Fitting a minibinder to a strand edge of CD209 antigen-like protein D

The chemical problem at this site was to satisfy an exposed strand edge and its mixed surroundings at once. The edge offered backbone amides and carbonyls that needed hydrogen-bond partners, flanked by mostly nonpolar side chains. Beside it lay a helix bearing phenylalanine, lysine and histidine, then a loop running through a proline. The target was CD209 antigen-like protein D from Haliotis rubra, possibly just one domain of it, and the binder had 74 residues. All structures and outcomes here were computed, with the effect of each swap inferred from a prediction and never measured.

Target sequence: MLPVFTVKNLTWHDASDACQKMSADLVSFNTPEEYQFLQKHAPADTISWFWAGGYYHNTWQWVDGTTATNIQWYTGFPKHAPNDTDYRLAINNKTPERFTLYEALRTSEKPFICERPHLSA

Starting binder: MKTYTLTMRSPDGKEATIVVFTNDKGKIFLAELHFRDGKEQSIFRIDVDPDDLEQAIKALNMAMKQALRLLGLQ

The two are predicted to dock like this:
């Protein structure tokens, strides 16, 4: 996995498109190790939040085609009805509760994390 | 387009490279930090308005601080 932390404020769909132009997707969290790795590498104290690749369709899902399970929610989330398609997952990067997830309107403009597969030689 | 690079290596083998991209007018439009520690890699990408030198200086400051943190030099 190769994370790209991008300091540019885009809507969720524009951020997704920007990642795809770099041959990547918005970040998906499949394992606790991925959370730990990304938290280690994320710029600390300079960027408050990032778009992630989470959307709701019957359950929370990642853009990589996997179901989002065991979400670590920021305190007070989720707040919205399960079938509300206007929301996407964002990452809190501020302490306390750094790298927990919350719902944000897809039209909100935020920095974002893309991930590319790390290709073996 | 031209690029300018600064590479820093820690004694334990970590590597951080800051890349500055300039357009045909010599204006900075992008700064990137590429970090590597064995198989672990990350990129920190900061878009810069080419007409705003102060934004470019701030971007380089952000990239350098992050590089020093990841290298364990701060």

In the starting model, the binder's fourth strand, from Glu40 to Asp47, ran along the target's edge, pairing backbone to backbone with Pro3, Phe5 and Val7. The binder's helix lay over the target's stretch from Lys40 to Ile47. Every swap below was in the binder, and each mutant was built on and compared with the best design so far.

1. Met62→Tyr changed a helix residue that only grazed the target's Val7, Thr46 and Ile47. Predicted binding went down. The tyrosine packed against target Pro43, Asp45, Thr46 and Ile47 and hydrogen-bonded to Asp45 and Thr46, but binder Gln66 lost its bond to the backbone of target His41. The rigid ring may have won its contacts by shifting the helix out of a better position.

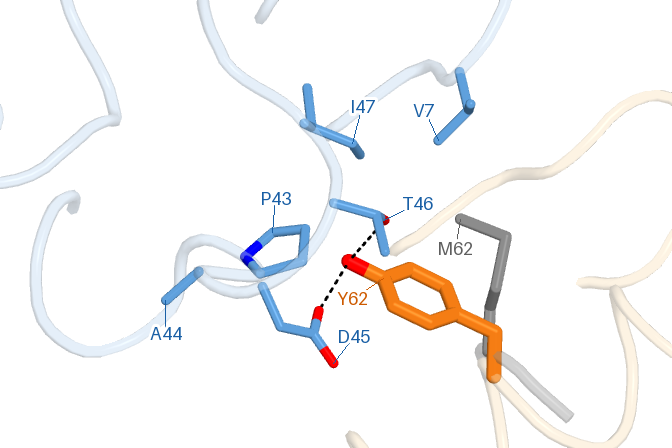
Met62→Tyr beside target Val7 and Pro43 through Ile47, with the old side chain gray, the new one orange and the target's residues blue. Only one of the repeated predictions is pictured each time, with dashes for its possible hydrogen bonds; a bond that most other predictions lack is treated as absent in the text.

2. Gln66→Val replaced the helix residue that made that backbone bond and rested on target Pro43. The swap was predicted to weaken binding. Valine still touched Pro43 and binder Leu70 now met target His41, but the hydrogen bond was gone. A short, branched side chain probably lacked the reach and polarity for this spot, and valine is also a poor helix former.

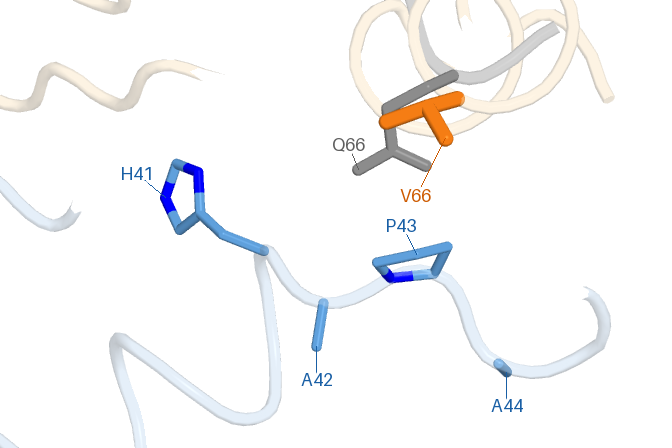
Gln66→Val with target His41, Ala42, Pro43 and Ala44.

3. Met62→Leu returned to the light contact with target Val7, Thr46 and Ile47. Modelled binding was essentially unaltered, and methionine stayed. Leucine packed on target Thr46, which suggested that this position accepted a nonpolar residue of similar size without much benefit.

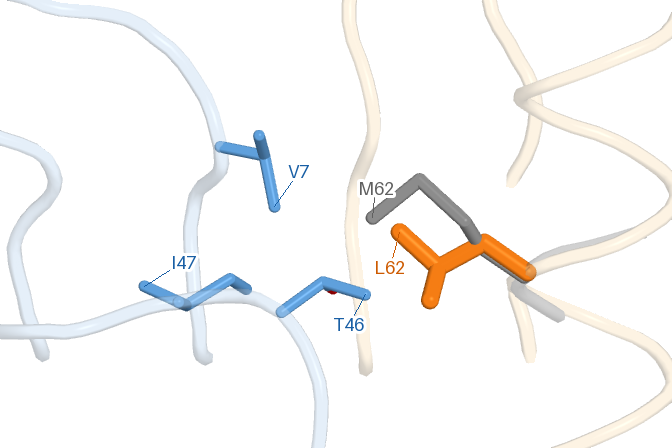
Met62→Leu near target Val7, Thr46 and Ile47.

4. Leu70→Tyr altered a helix residue that just brushed the target's Lys40 and His41. Predicted binding fell sharply, and the model could no longer place the binder with confidence. That left no reliable contacts to inspect, though the larger ring may simply not have fitted between the two helices.

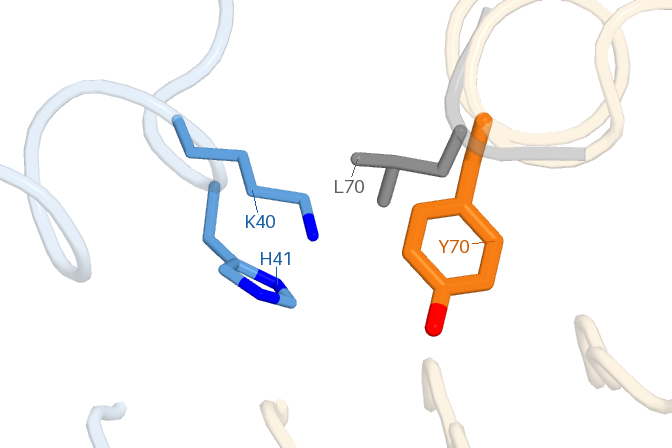
Leu70→Tyr laid onto the earlier design's pose, next to target Lys40 and His41.

5. Arg45→Gly removed a strand side chain that lay across target Val4, Thr6 and Met22, at a position whose backbone paired with Phe5 and Val7. This was expected to weaken binding. The backbone bonds survived, but the side-chain packing vanished and binder Glu40 lost its hydrogen bond to target His41. Arginine's long aliphatic stem had probably served as a cover for that surface, and glycine may also have loosened the strand.

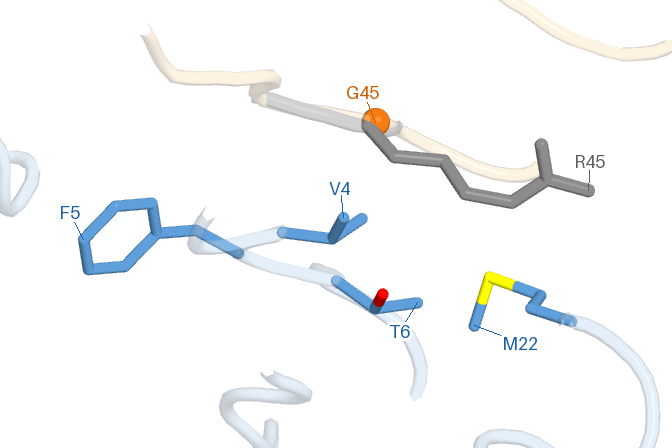
Arg45→Gly facing target Val4, Phe5, Thr6 and Met22.

6. Phe44→Leu changed the adjacent strand residue, which packed on target Phe5, Val7 and Pro43. The model indicated improved binding, and this mutant became the best design so far. Leucine kept Phe5 and Pro43 but gave up Val7, while binder Arg45 came away from target Val4. The shorter list of contacts did not explain the gain; perhaps a smaller hydrophobe sat more easily between the target's strand and loop.

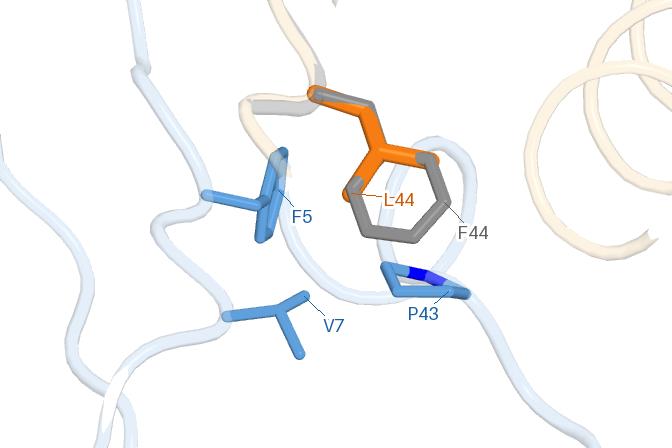
Phe44→Leu among target Phe5, Val7 and Pro43.

7. Glu40→Leu, Arg45→Met and Gln66→Trp came together. Glu40 had packed on target Phe37 and formed a salt bridge with Lys40, Arg45 had paired with the target strand and touched Thr6, and Gln66 had rested on target Pro43 and bonded to the backbone of His41 and Ala42. Predicted binding dropped steeply, with no trustworthy placement of the binder. Losing a charge pair and adding a bulky indole were both plausible causes, but the three swaps could not be separated.

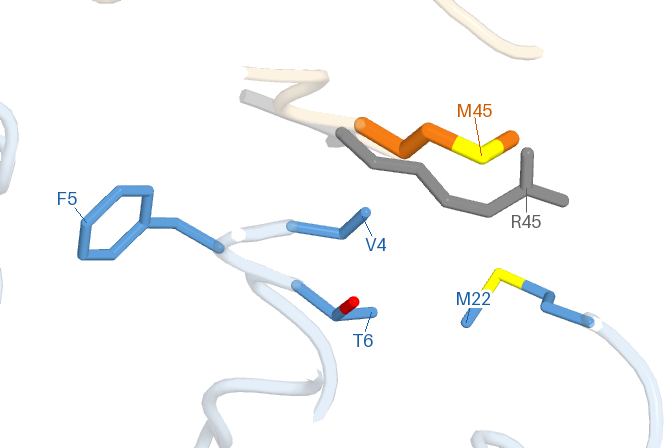
Arg45→Met laid onto the earlier design's pose, with target Val4, Phe5, Thr6 and Met22.

8. Arg45→Ile was made alone, in a design where the arginine paired with target Phe5 and Val7 but packed only on Thr6. It left predicted binding much as it was and was not kept. Isoleucine preserved the pairing and packed on target Val4, and binder Arg69 gained bonds to the backbone of target Lys40 and Ala42. A strand-favoring residue apparently could stand in while arginine was covering so little.

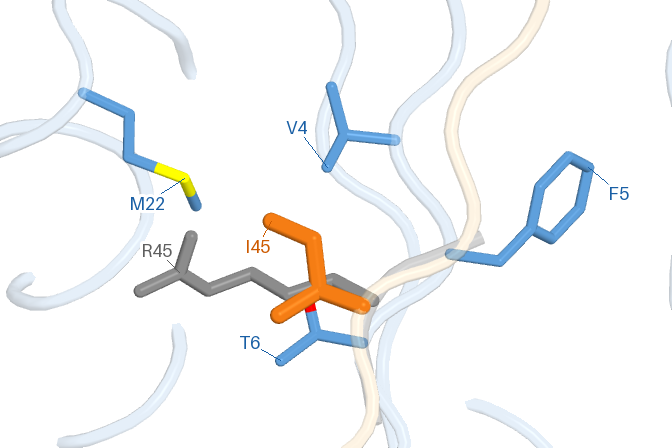
Arg45→Ile opposite target Val4, Phe5, Thr6 and Met22.

9. Gln66→His revisited the residue that sat on target Pro43 and bonded to the backbone of His41 and Ala42. Computed binding improved, and histidine joined Leu44 in the best design so far. It kept the Pro43 contact and the His41 bond, though not the one to Ala42. A compact, flat ring can lie against proline while still offering a polar group, which may be why it suited a place where valine had not.

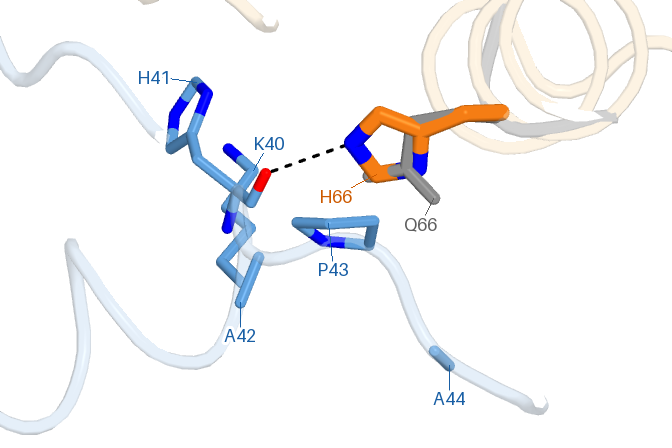
Gln66→His alongside target Lys40 through Ala44.

10. Gln74→Leu changed the binder's last residue, which had no consistent contact with the target. Predicted binding stayed put, so glutamine remained. Leucine found no partner either, as one would expect of a chain end away from the interface.

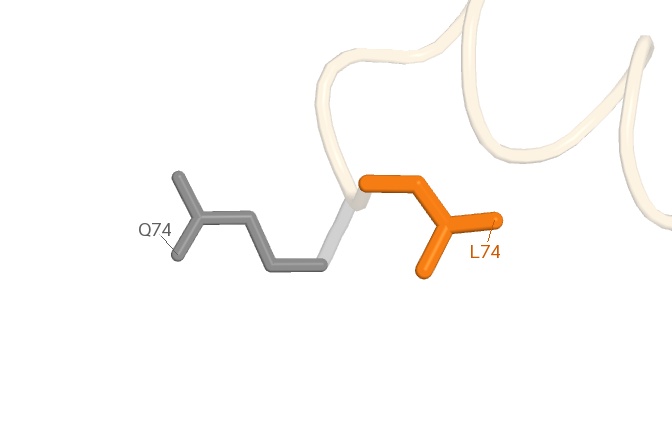
Gln74→Leu, with no target residue near enough to draw.

11. Gln41→Trp, Ser42→Gln and His66→Met were combined. Binder Gln41 had touched and hydrogen-bonded to target His118, Ser42 had packed on target Pro3 and His41 and bonded to the latter, and His66 had engaged target Pro43 and the His41 backbone. The set was predicted to weaken binding severely, and no dependable model of the complex emerged. Enlarging two neighboring strand residues may have crowded the site, but the loss of the histidine could equally have contributed.

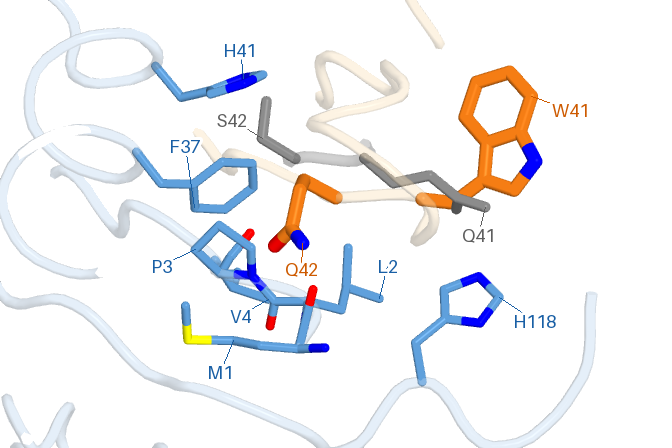
Ser42→Gln and Gln41→Trp laid onto the earlier design's pose, near target Met1 through Val4, Phe37, His41 and His118.

12. Leu33→Val, in the third strand, accompanied Asp51→Asn and Asp52→Asn in a loop; none of the old residues touched the target consistently. The model gave improved binding, and all three were carried forward. The new residues also stayed clear of the target, but binder Asp47 gained a backbone bond to target Val7, while His66 lost its bond to the target's His41 backbone. The effect was presumably indirect, perhaps through core packing or reduced negative charge, and no single swap could be credited.

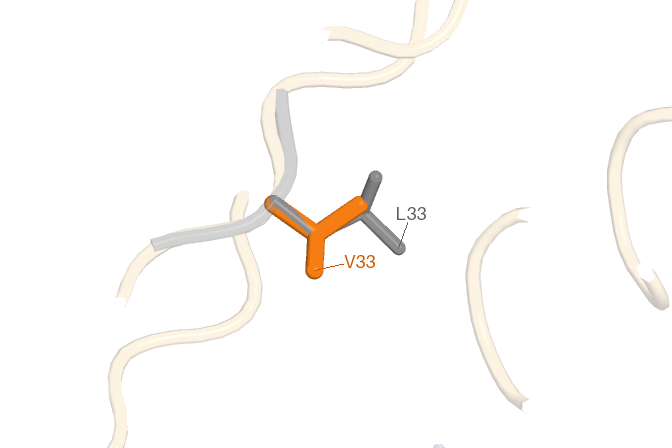
Leu33→Val, with no target residue within drawing distance.

13. Asp37→Pro, Leu44→Ile and Arg69→Met were introduced together. Asp37 and Arg69 had only skimmed target Lys40 and Ala44, respectively, while Leu44 packed on target Phe5 and Pro43. Predicted binding went far down. Isoleucine kept both partners, proline grazed target His41 and methionine made no lasting contact. Some contacts appeared elsewhere, including a salt bridge from binder Lys65 to target Asp45, but Glu40 lost its bond to target His41 and Asp47 its backbone bond to target Val7. Proline, lacking an amide hydrogen, may have distorted the binder's sheet, though it was never tested alone.

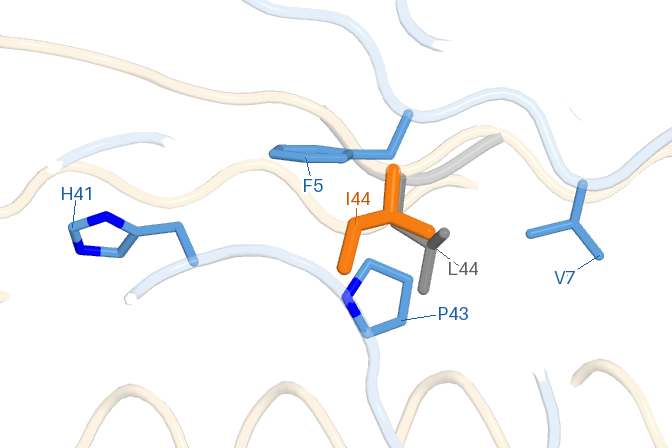
Leu44→Ile with target Phe5, Val7, His41 and Pro43.

14. Arg45→Val shortened a side chain that by now again spanned target Val4, Thr6 and Met22. The swap was predicted to weaken binding. Valine maintained the backbone pairing but packed only on Thr6. Binder Arg69 gained a bond to the backbone of target Lys40, while Asp47 lost its salt bridge with target Lys8. A good strand former was apparently not enough without arginine's reach.

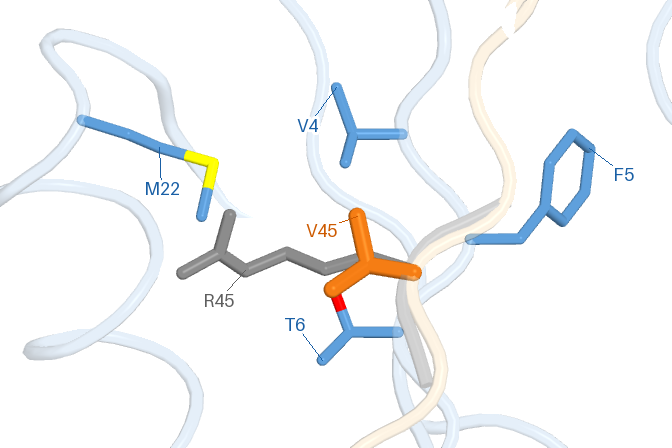
Arg45→Val across from target Val4, Phe5, Thr6 and Met22.

15. Gln41→His, Ser42→Met and Arg45→Tyr all fell on the pairing strand. Gln41 now had only glancing contacts with target Met1, Leu2, Pro3 and Phe37, Ser42 packed on target Pro3 and bonded to His41, and Arg45 covered target Val4, Thr6 and Met22. Modelled binding was greatly impaired. The new histidine packed on target Leu2, methionine added Phe5 but lost serine's hydrogen bond, and tyrosine missed Met22. Binder His66 and Arg69 gained polar contacts, but the salt bridge from Asp47 to target Lys8 broke. The added packing seemed a poor exchange, although the cost could not be assigned to one swap.

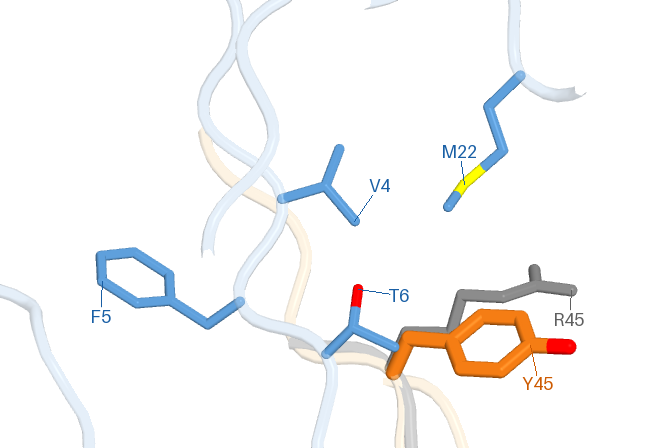
Arg45→Tyr beside target Val4, Phe5, Thr6 and Met22.

16. Phe35→His, Ile43→Phe and Arg45→Trp formed the next mutant. Phe35 had packed on target His41, Ile43 on Leu2 and Val4, and Arg45 on Val4, Thr6 and Met22. Predicted binding fell a long way. The histidine scarcely reached target His41, phenylalanine kept isoleucine's partners, and tryptophan retained Val4 and Met22 but not Thr6. With the backbone pairing intact, these modest changes did not fully explain the drop; two large rings on one face of the strand may have competed for room.

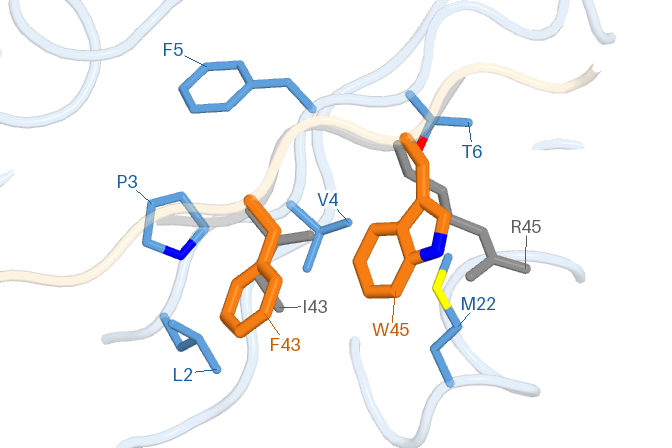
Arg45→Trp and Ile43→Phe along target Leu2 through Thr6 and Met22.

17. Arg45→Ile was repeated, this time replacing an arginine that reached target Val4, Thr6 and Met22. Here it was expected to weaken binding. Isoleucine held the backbone pairing and packed on Val4 and Thr6 but missed Met22, and the binder lost both the Glu40 bond to target His41 and the Asp47 salt bridge to target Lys8. The swap that was neutral in mutant 8 probably cost more now because the arginine was doing more.

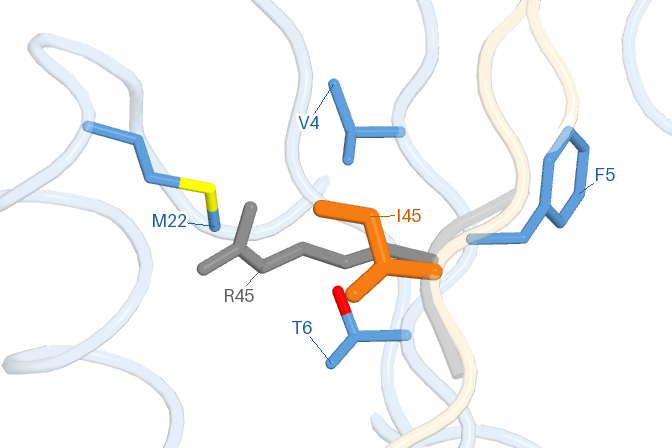
Arg45→Ile next to target Val4, Phe5, Thr6 and Met22.

18. Glu40→Tyr replaced a residue that packed on target Phe37, formed a salt bridge with Lys40 and hydrogen-bonded to His41. The model indicated impaired binding. Tyrosine kept only the Phe37 contact; elsewhere, binder Arg69 gained a bond to the backbone of target Lys40 and Arg45 slipped off target Val4. The carboxylate had likely supplied something that a neutral ring could not.

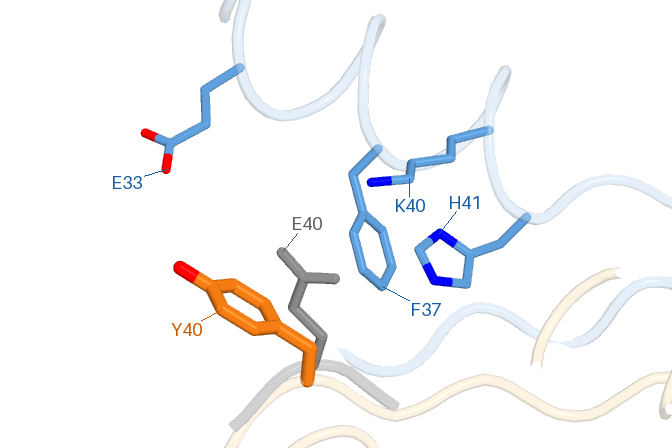
Glu40→Tyr with target Glu33, Phe37, Lys40 and His41.

The best design overall was mutant 12, carrying Leu33→Val, Phe44→Leu, Asp51→Asn, Asp52→Asn and Gln66→His. Its predicted binding was far better than that of the starting design, and its interface was modelled with confidence.

Final binder: MKTYTLTMRSPDGKEATIVVFTNDKGKIFLAEVHFRDGKEQSILRIDVDPNNLEQAIKALNMAMKHALRLLGLQ

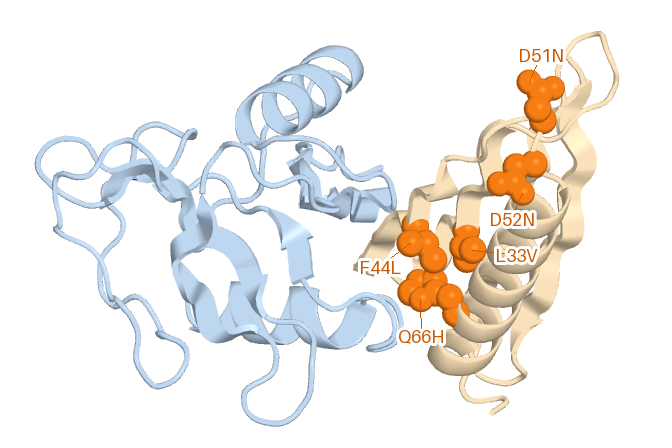
The final complex, with the target pale blue, the binder pale orange and the side chains that differ from the start shown as orange spheres.

What the predictions favored against this target was a paired strand with well-fitted side chains. Binder Ile43, Arg45 and Asp47 made the backbone bonds to target Pro3, Phe5 and Val7, with Ile43 also covering Leu2 and Val4, Ile46 packing on Val7, and Asp47 forming a salt bridge with Lys8. Position 44 did better with leucine than phenylalanine against target Phe5 and Pro43. Position 45 favored the long arginine, reaching over target Val4 and Thr6 to Met22. At the target's helix, the models preferred an acid at binder position 40, facing Lys40 and His41. The small, polar Ser42 and aromatic Phe35 also met His41, though they were only ever changed in combinations. On the binder's helix, histidine suited position 66 over target Pro43, and methionine or leucine served at 62.

The predictions argued against tyrosine at 40, 62 or 70, valine at 66, short side chains at 45, and changing several contact residues at once. Extra contacts alone were a poor guide to predicted binding, and one of the gains came from residues that did not touch the target at all.